# Fitting a minibinder to Arabidopsis RIBF1

A tryptophan sits in a loop of our target, chloroplastic FAD synthetase 1 (RIBF1) from Arabidopsis thaliana, at a site that mixes hydrophobic side chains with lysines and arginines. What should a binder offer such a surface?

Target sequence: AEGLSPVAGGIVALGKFDALHIGHRELAIQAARIGTPYLLSFVGLAEVLGWKPRAPIVAKCDRKRVLSSWASYCGNIAPVEFEIEFASVRHLNPQQFVEKLSRELRVCGVVAGENYRFGYRASGDASELVRLCKDFGISAYIINSVMDKNQVSVNTEEEDSKSKERGQVSSTRVRHALAAGDVRYVTELLGRPHRVISRTRTQDLTSKRGRISLQTSSLLNLPPGNGVYKACSLIVGDKHPISCKVIVDTSNLYIETEEERFHNSDESQEFQLLGIEFG

Starting minibinder, 81 residues in three helices: SPELRDLVQEYMELAEELRKLAKETGDELLKQAAEKISEAIDLLTRAYEIDGGDWEILDLVFEAMQLLDEAKRLIEQAVKT

In silico complex, binder last:
Amino acid sequence: AEGLSPVAGGIVALGKFDALHIGHRELAIQAARIGTPYLLSFVGLAEVLGWKPRAPIVAKCDRKRVLSSWASYCGNIAPVEFEIEFASVRHLNPQQFVEKLSRELRVCGVVAGENYRFGYRASGDASELVRLCKDFGISAYIINSVMDKNQVSVNTEEEDSKSKERGQVSSTRVRHALAAGDVRYVTELLGRPHRVISRTRTQDLTSKRGRISLQTSSLLNLPPGNGVYKACSLIVGDKHPISCKVIVDTSNLYIETEEERFHNSDESQEFQLLGIEFG
Amino acid sequence: SPELRDLVQEYMELAEELRKLAKETGDELLKQAAEKISEAIDLLTRAYEIDGGDWEILDLVFEAMQLLDEAKRLIEQAVKT
């Protein structure tokens, strides 16, 4: 980038923002207290590893909606996500990465969690981030981990460092809670209901008898585990949410409503995006 | 992912074969190779499940590949003797 980067002069939250959970939200909030908030996300890790990408927690097309919902926490400025191909930075040592932030991206500051690791062989930690940022004229702010209130309510007597590590809100906890079908707990971890996006054939939205049948292969992000979810909402385009029951099994997802004529799709597009909120 | 599960399964089978052969022959090098393969499997599994950043995940995979290279060398040495 020969001109100003999209994040020039901003305060960049560093981390892995796969879930956009309440811990990620806290980083954005702190960045917004300092300046213009951005999230710096790496993309393409699976390609570097030669692996098939895993299903994301938040659908790519849904990320902007989630970030916009954080505006009220961020001084009415929704944080903006900036993506870097991981292949282009994977080889940088910690000093080279901070140099890139300063000289190429021209950021004014960074916000990172206390457990942040970066640079080749993950050789940089939070204290090194602070030191290097000082050397390159960037402000650095280290933010304490957000604790899982559900785990705190179960046992509050162990307050040593191991208790803090076990109680942290994390993307791994979100994935495990989803797999267990615990959508209430997922809501607590995310700070919002989990929304699954399906790229759905328009003809499938016209199913009779108030039931839509979808293949799990049409989902753009991770659904909850097999089960019956009674308190869900179906979102079609910009229309009002429709109360529904959702049945998830290995191959299919069934959406049932009391309305026999619940479908109201756009013109005759071949495919449409369908939102399903759990909880 | 399905690809990682298949890869892990292949290495698990190799490690079991090496342990069996080591027991039958008394070959300490084959035993050590199996142990390194098992450690690599643990690292690959962690890389898939860790809540860490991209560099952390890549590092775990890198360490796993180094262990697999070491196991290969041990197997080659055992065949030579």

All structures and outcomes here are computed predictions, and none comes from an experiment.

That tryptophan, target Trp51, meets binder Leu4, Leu44 and Val61. The binder's own Trp55 settles into a pocket lined by target Phe42, Phe86, Phe97 and Phe118. Each mutant is compared with the parent, meaning the best design so far.

## I57L and L58M

In binder helix 3, Ile57 rests on target Leu45, and Leu58 on target Val48, Phe86 and Arg90. What happens when both are exchanged for similar hydrophobic residues?

Prediction: The mutant scores below the parent, which stays. Leu57 still meets target Leu45, while Met58 trades target Val48 for Leu49. Shape may matter here as well as hydrophobicity, though neither substitution is tested alone.

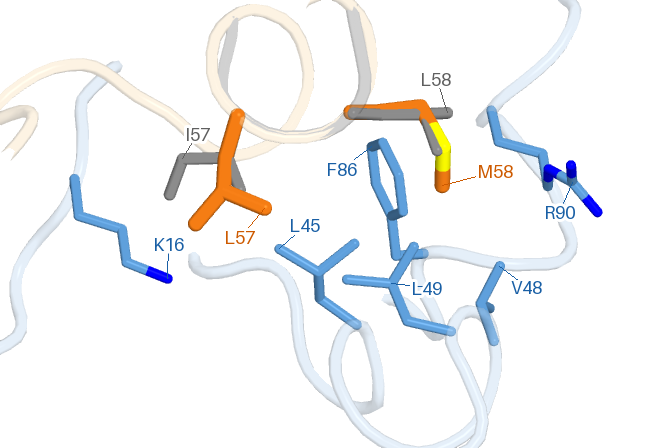
I57L and L58M, with old side chains gray, new ones orange, and target residues including Leu45, Val48 and Leu49 blue. Only one of the repeated predictions is pictured each time, with dashes for its possible hydrogen bonds; some don't hold up in repeat predictions, and the text doesn't count them.

## I57L, L58F and F62Y

Suppose I57L comes with a ring at binder position 58, against that same hydrophobic patch, while Phe62, which lies on target Arg121, gains a hydroxyl. Better or worse?

Prediction: The modelled interaction gets weaker, and the mutant is dropped. Leu57 adds target Trp51 and Phe58 adds target Leu45 and Leu49, but Tyr62 only grazes target Tyr120. Binder Trp55 loses its hydrogen bond to the backbone of target Arg90. Perhaps the extra bulk shifts the helix.

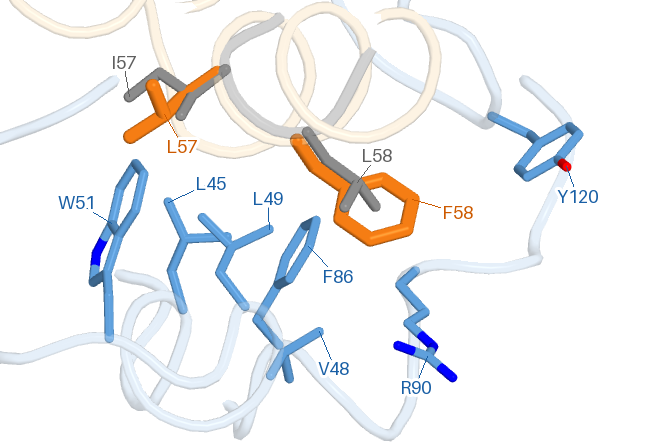
L58F and I57L beside target Leu45, Leu49, Trp51 and Phe86.

## E3S and G53T

Binder Glu3, near the N-terminus, leans on target Lys52. Gly53, in the loop before helix 3, just brushes target Lys16. What do small hydroxyl-bearing side chains do here?

Prediction: The pair is expected to help, and this mutant becomes the parent. Thr53 lies against target Tyr116 and hydrogen-bonds to the backbone of target Arg117. Ser3 hardly reaches target Lys52, but binder Pro2 gains a backbone hydrogen bond with it, and binder Ser1 and Leu7 meet target Trp51. Threonine plausibly anchors the loop as glycine cannot, although either substitution may contribute.

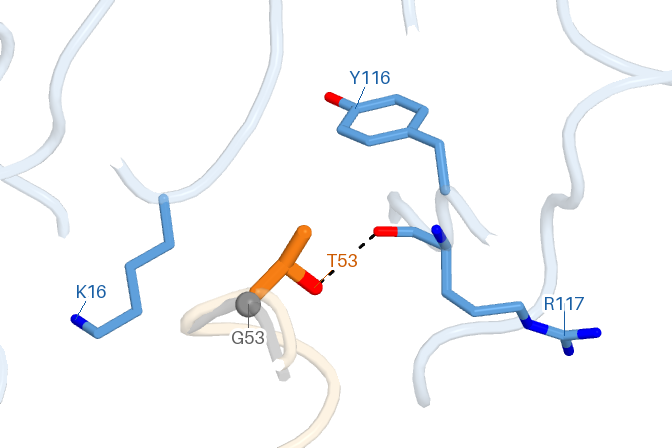
G53T with target Lys16, Tyr116 and Arg117.

## S1R and T45L

Binder Ser1 touches target Trp51, while Thr45 in helix 2 has no lasting partner. Do larger side chains make a difference?

Prediction: The score is about level, so the parent stays. Arg1 forms a salt bridge with target Glu47, but binder Trp55 loses its contact with target Phe97 and a hydrogen bond to the backbone of target Val89. Gains and losses may cancel.

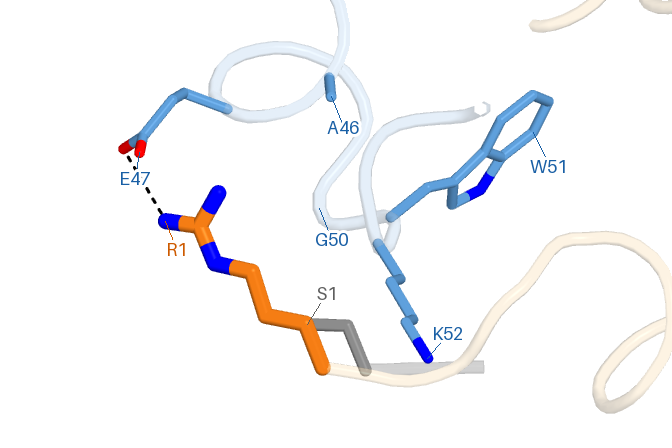
S1R near target Glu47, Gly50 and Trp51.

## F62M

Phe62 in binder helix 3 lies against target Arg121. What if a flexible methionine replaces its ring?

Prediction: The mutant scores slightly above the parent and takes its place. Met62 rests on target Tyr120. Methionine often sits well against aromatic rings, which may explain the small gain.

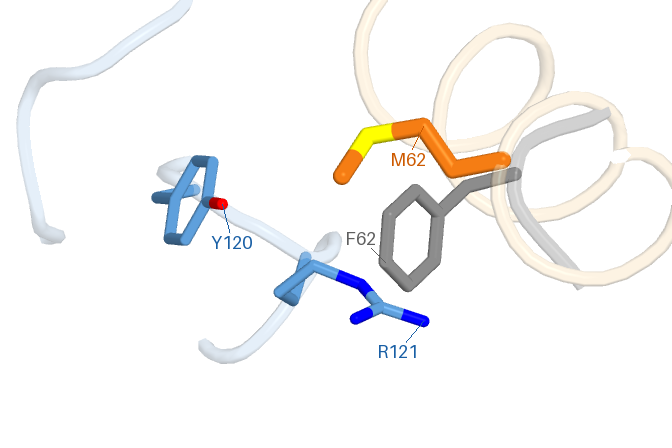
F62M beside target Tyr120 and Arg121.

## K72M and T81E

Neither Lys72 in binder helix 3 nor the terminal Thr81 steadily touches the target. Does making the binder more negative here matter?

Prediction: The modelled interaction is essentially unchanged, and neither substitution is kept. Both new residues remain off the interface, probably too distant for their charge to count.

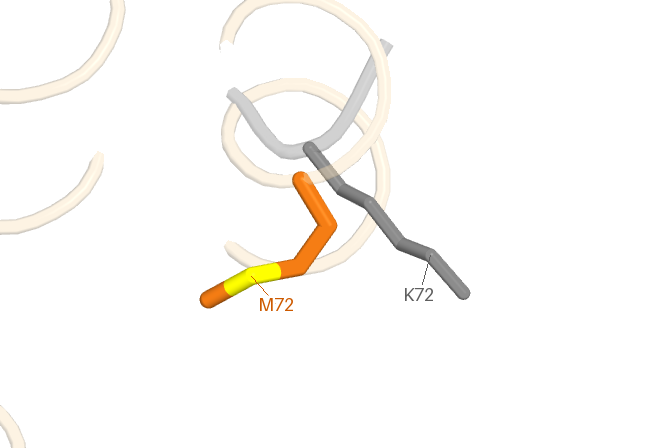
K72M, with no target residue close enough to draw.

## S3E, T53G and I57L

Binder Ser3 grazes target Lys52, Thr53 engages target Tyr116 and Arg117, and Ile57 meets target Lys16 and Leu45. What follows if the first two revert and the third becomes leucine?

Prediction: By the model, this mutant is far less likely to bind, and the parent stands. Glu3 gains a salt bridge with target Lys52, but Gly53 gives up the threonine's contacts. Leu57 loses target Lys16, and binder Leu58 and Met62 lose target Val48 and Tyr120, respectively. A loosened loop may unsettle helix 3, though I57L could share the blame.

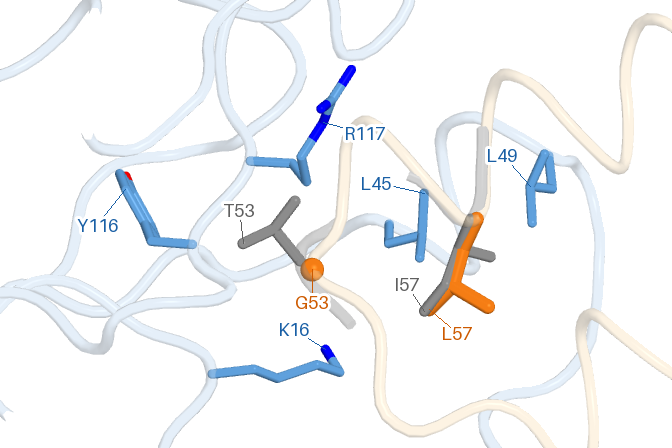
T53G and I57L with target Lys16, Leu45, Tyr116 and Arg117.

## K36L and R46Q

Lys36 and Arg46 in binder helix 2 have no stable target partners. What comes of removing their positive charges?

Prediction: The mutant roughly ties with the parent and is set aside. Neither replacement engages the target. Elsewhere, binder Tyr48 gains a hydrogen bond to target Arg54 and binder Leu7 leaves target Trp51, with no evident net effect.

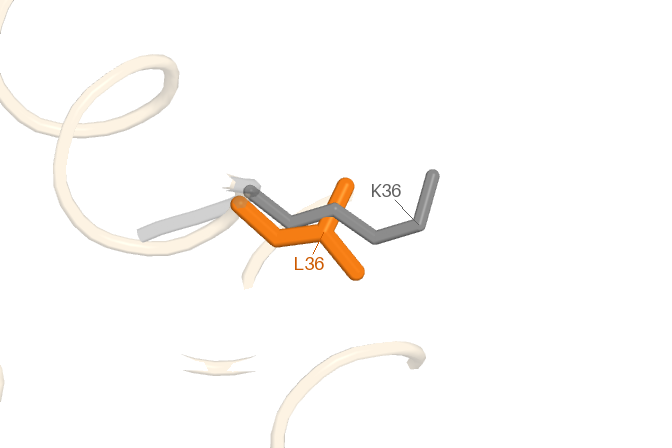
K36L, with no target residue in drawing range.

## Q9E and D42Q

Binder Gln9 in helix 1 and Asp42 in helix 2 both lie off the interface. What if a negative charge moves from position 42 to position 9?

Prediction: The score hardly moves, and the parent is retained. The new side chains find no steady partners either, which probably explains the result.

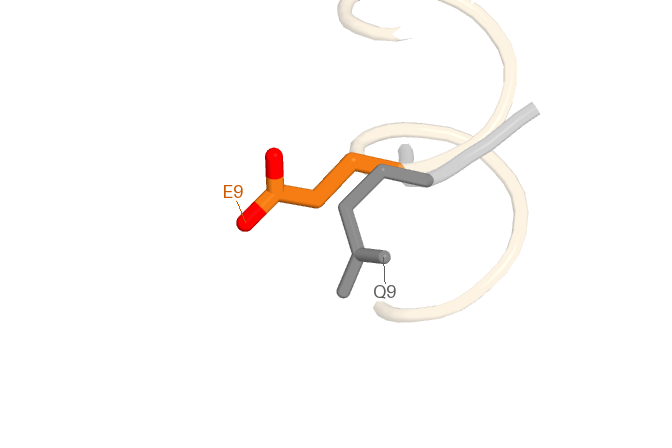
Q9E, without any target residue near enough to show.

## S1R and M65E

Binder Ser1 rests on target Trp51, and Met65 in helix 3 makes no regular contact. How does arginine at the terminus fare alongside glutamate at position 65?

Prediction: This mutant is slightly superior by the score and becomes the parent. Arg1 lies against target Trp51 and hydrogen-bonds to its backbone, while Glu65 has no steady partner. The new bond may help, but S1R brings no gain when paired with T45L, so arginine alone cannot take the credit.

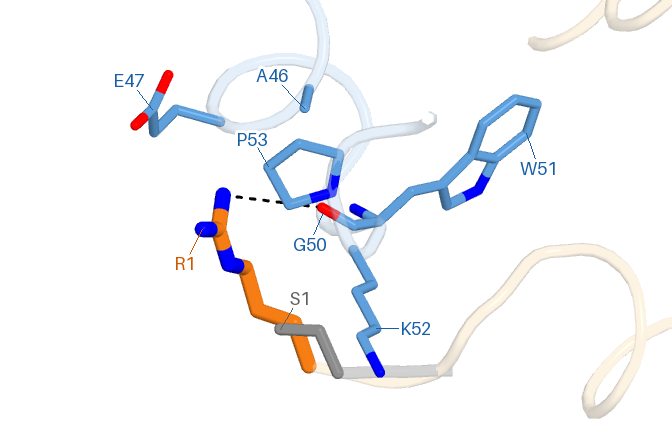
S1R alongside target Gly50, Trp51 and Lys52.

## Q9E

Gln9 in binder helix 1 still lacks a target partner. What does glutamate do there on its own?

Prediction: It is expected neither to help nor to hurt, and is not kept. Glu9 stays off the interface. Binder Asp51 gains a hydrogen bond to the backbone of target Thr172, apparently to little effect.

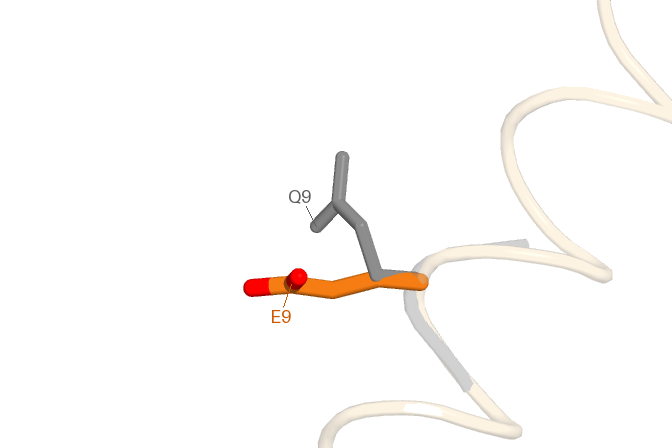
Q9E, with no target residue nearby to draw.

## M12K

Met12, also in binder helix 1, has no lasting target contact. Would a positive charge change anything?

Prediction: Mutant and parent score about alike, so the parent remains. Lys12 finds no partner, and a new salt bridge from binder Glu63 to target Arg121 brings no clear benefit.

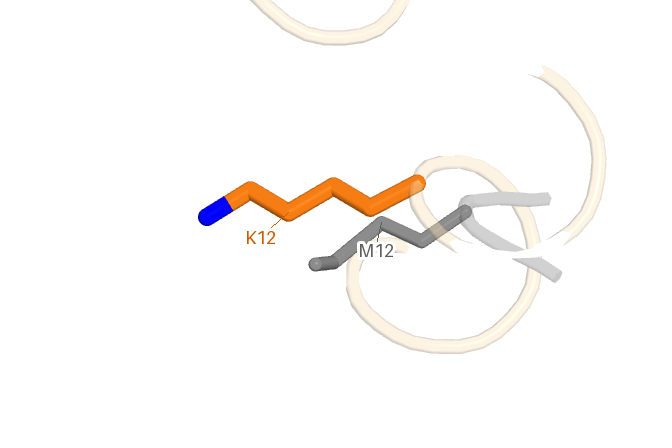
M12K, too far from the target for any of its residues to appear.

## Q66E

Gln66 in binder helix 3 does not steadily touch the target. What do you expect from an acid here?

Prediction: The modelled interaction is about as strong as before, and Gln66 stays. Glu66 does form a salt bridge with target Arg121. Pairing charges means shedding some of their water, a cost that may offset the attraction.

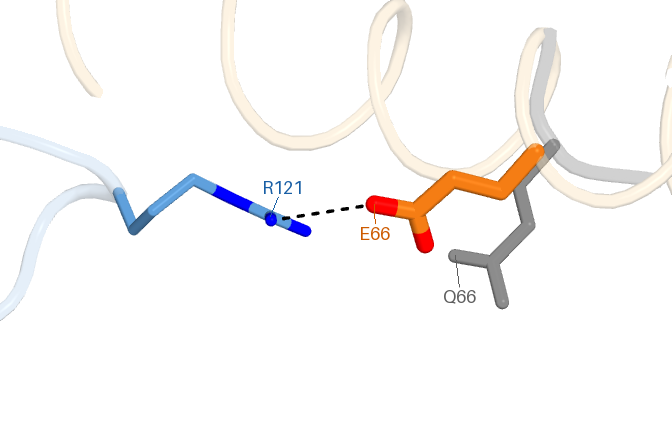
Q66E with target Arg121.

## R46Q and E63Q

In the parent, neither Arg46 in helix 2 nor Glu63 in helix 3 holds a target residue. What if both become neutral?

Prediction: There is little change in score, and neither substitution carries forward. Gln46 remains unpartnered and Gln63 only skims target Arg121, suggesting that these charges together contribute little.

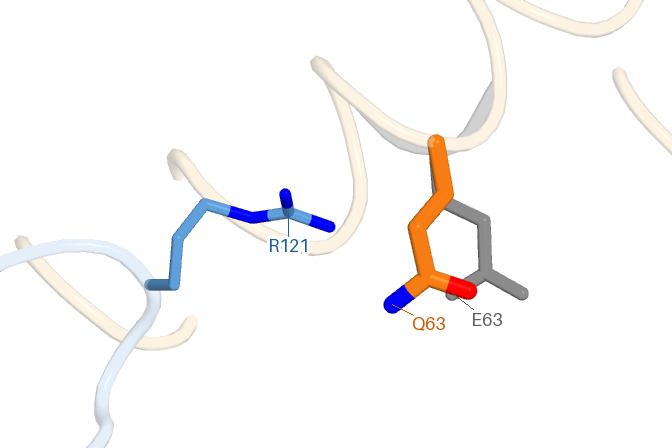
E63Q near target Arg121.

## R1V, P2E and W55F

Binder Arg1 and Pro2 hydrogen-bond to the target backbone at Trp51 and Lys52, while binder Trp55 fills the phenylalanine-lined pocket. What happens with a new terminus and a smaller ring?

Prediction: By the model, the mutant is about as likely to bind as the parent, which stays. Val1 touches target Trp51 and Lys52 and Glu2 grazes them, without the former hydrogen bonds. Phe55 keeps the pocket's aromatic contacts but loses target Ala122 and the bond to target Val89. A smaller ring may suffice, although the substitutions could mask one another.

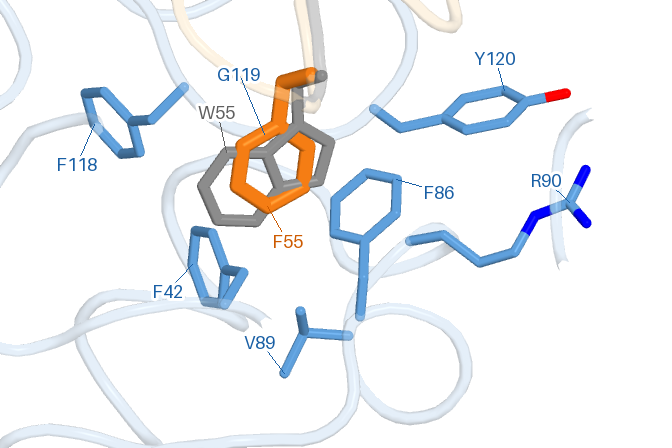
W55F among target Phe42, Phe86, Val89 and Phe118.

## What does this target want?

The best design carries S1R, E3S, G53T, F62M and M65E. It scores far above the start, and its interface is predicted with confidence.

Final sequence: RPSLRDLVQEYMELAEELRKLAKETGDELLKQAAEKISEAIDLLTRAYEIDGTDWEILDLVMEAEQLLDEAKRLIEQAVKT

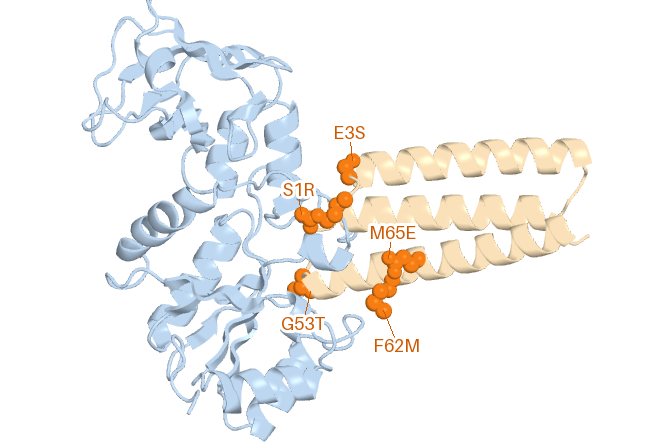
The final complex, with the target pale blue, the binder pale orange, and side chains that differ from the start as orange spheres.

The predictions favor an interface built on binder helix 3: an aromatic ring at position 55 for the pocket, aliphatic Ile57, Leu58 and Val61 for the patch around target Leu45 and Leu49, and, by a slight margin, methionine at 62. Binder Asp54 and Asp59, never varied, supply acids for target Lys16 and Arg121.

Around this core, the favored designs hydrogen-bond to the target's backbone, through binder Thr53 at target Arg117, binder Asp51 at target Ser171, and the N-terminus at target Trp51 and Lys52.

The predictions argue against returning to Glu3 and Gly53 together, and against reshaping binder positions 57 and 58: every mutant containing I57L scores lower, though it always has company. Extra peripheral salt bridges and charge changes away from the interface are generally expected to offer little.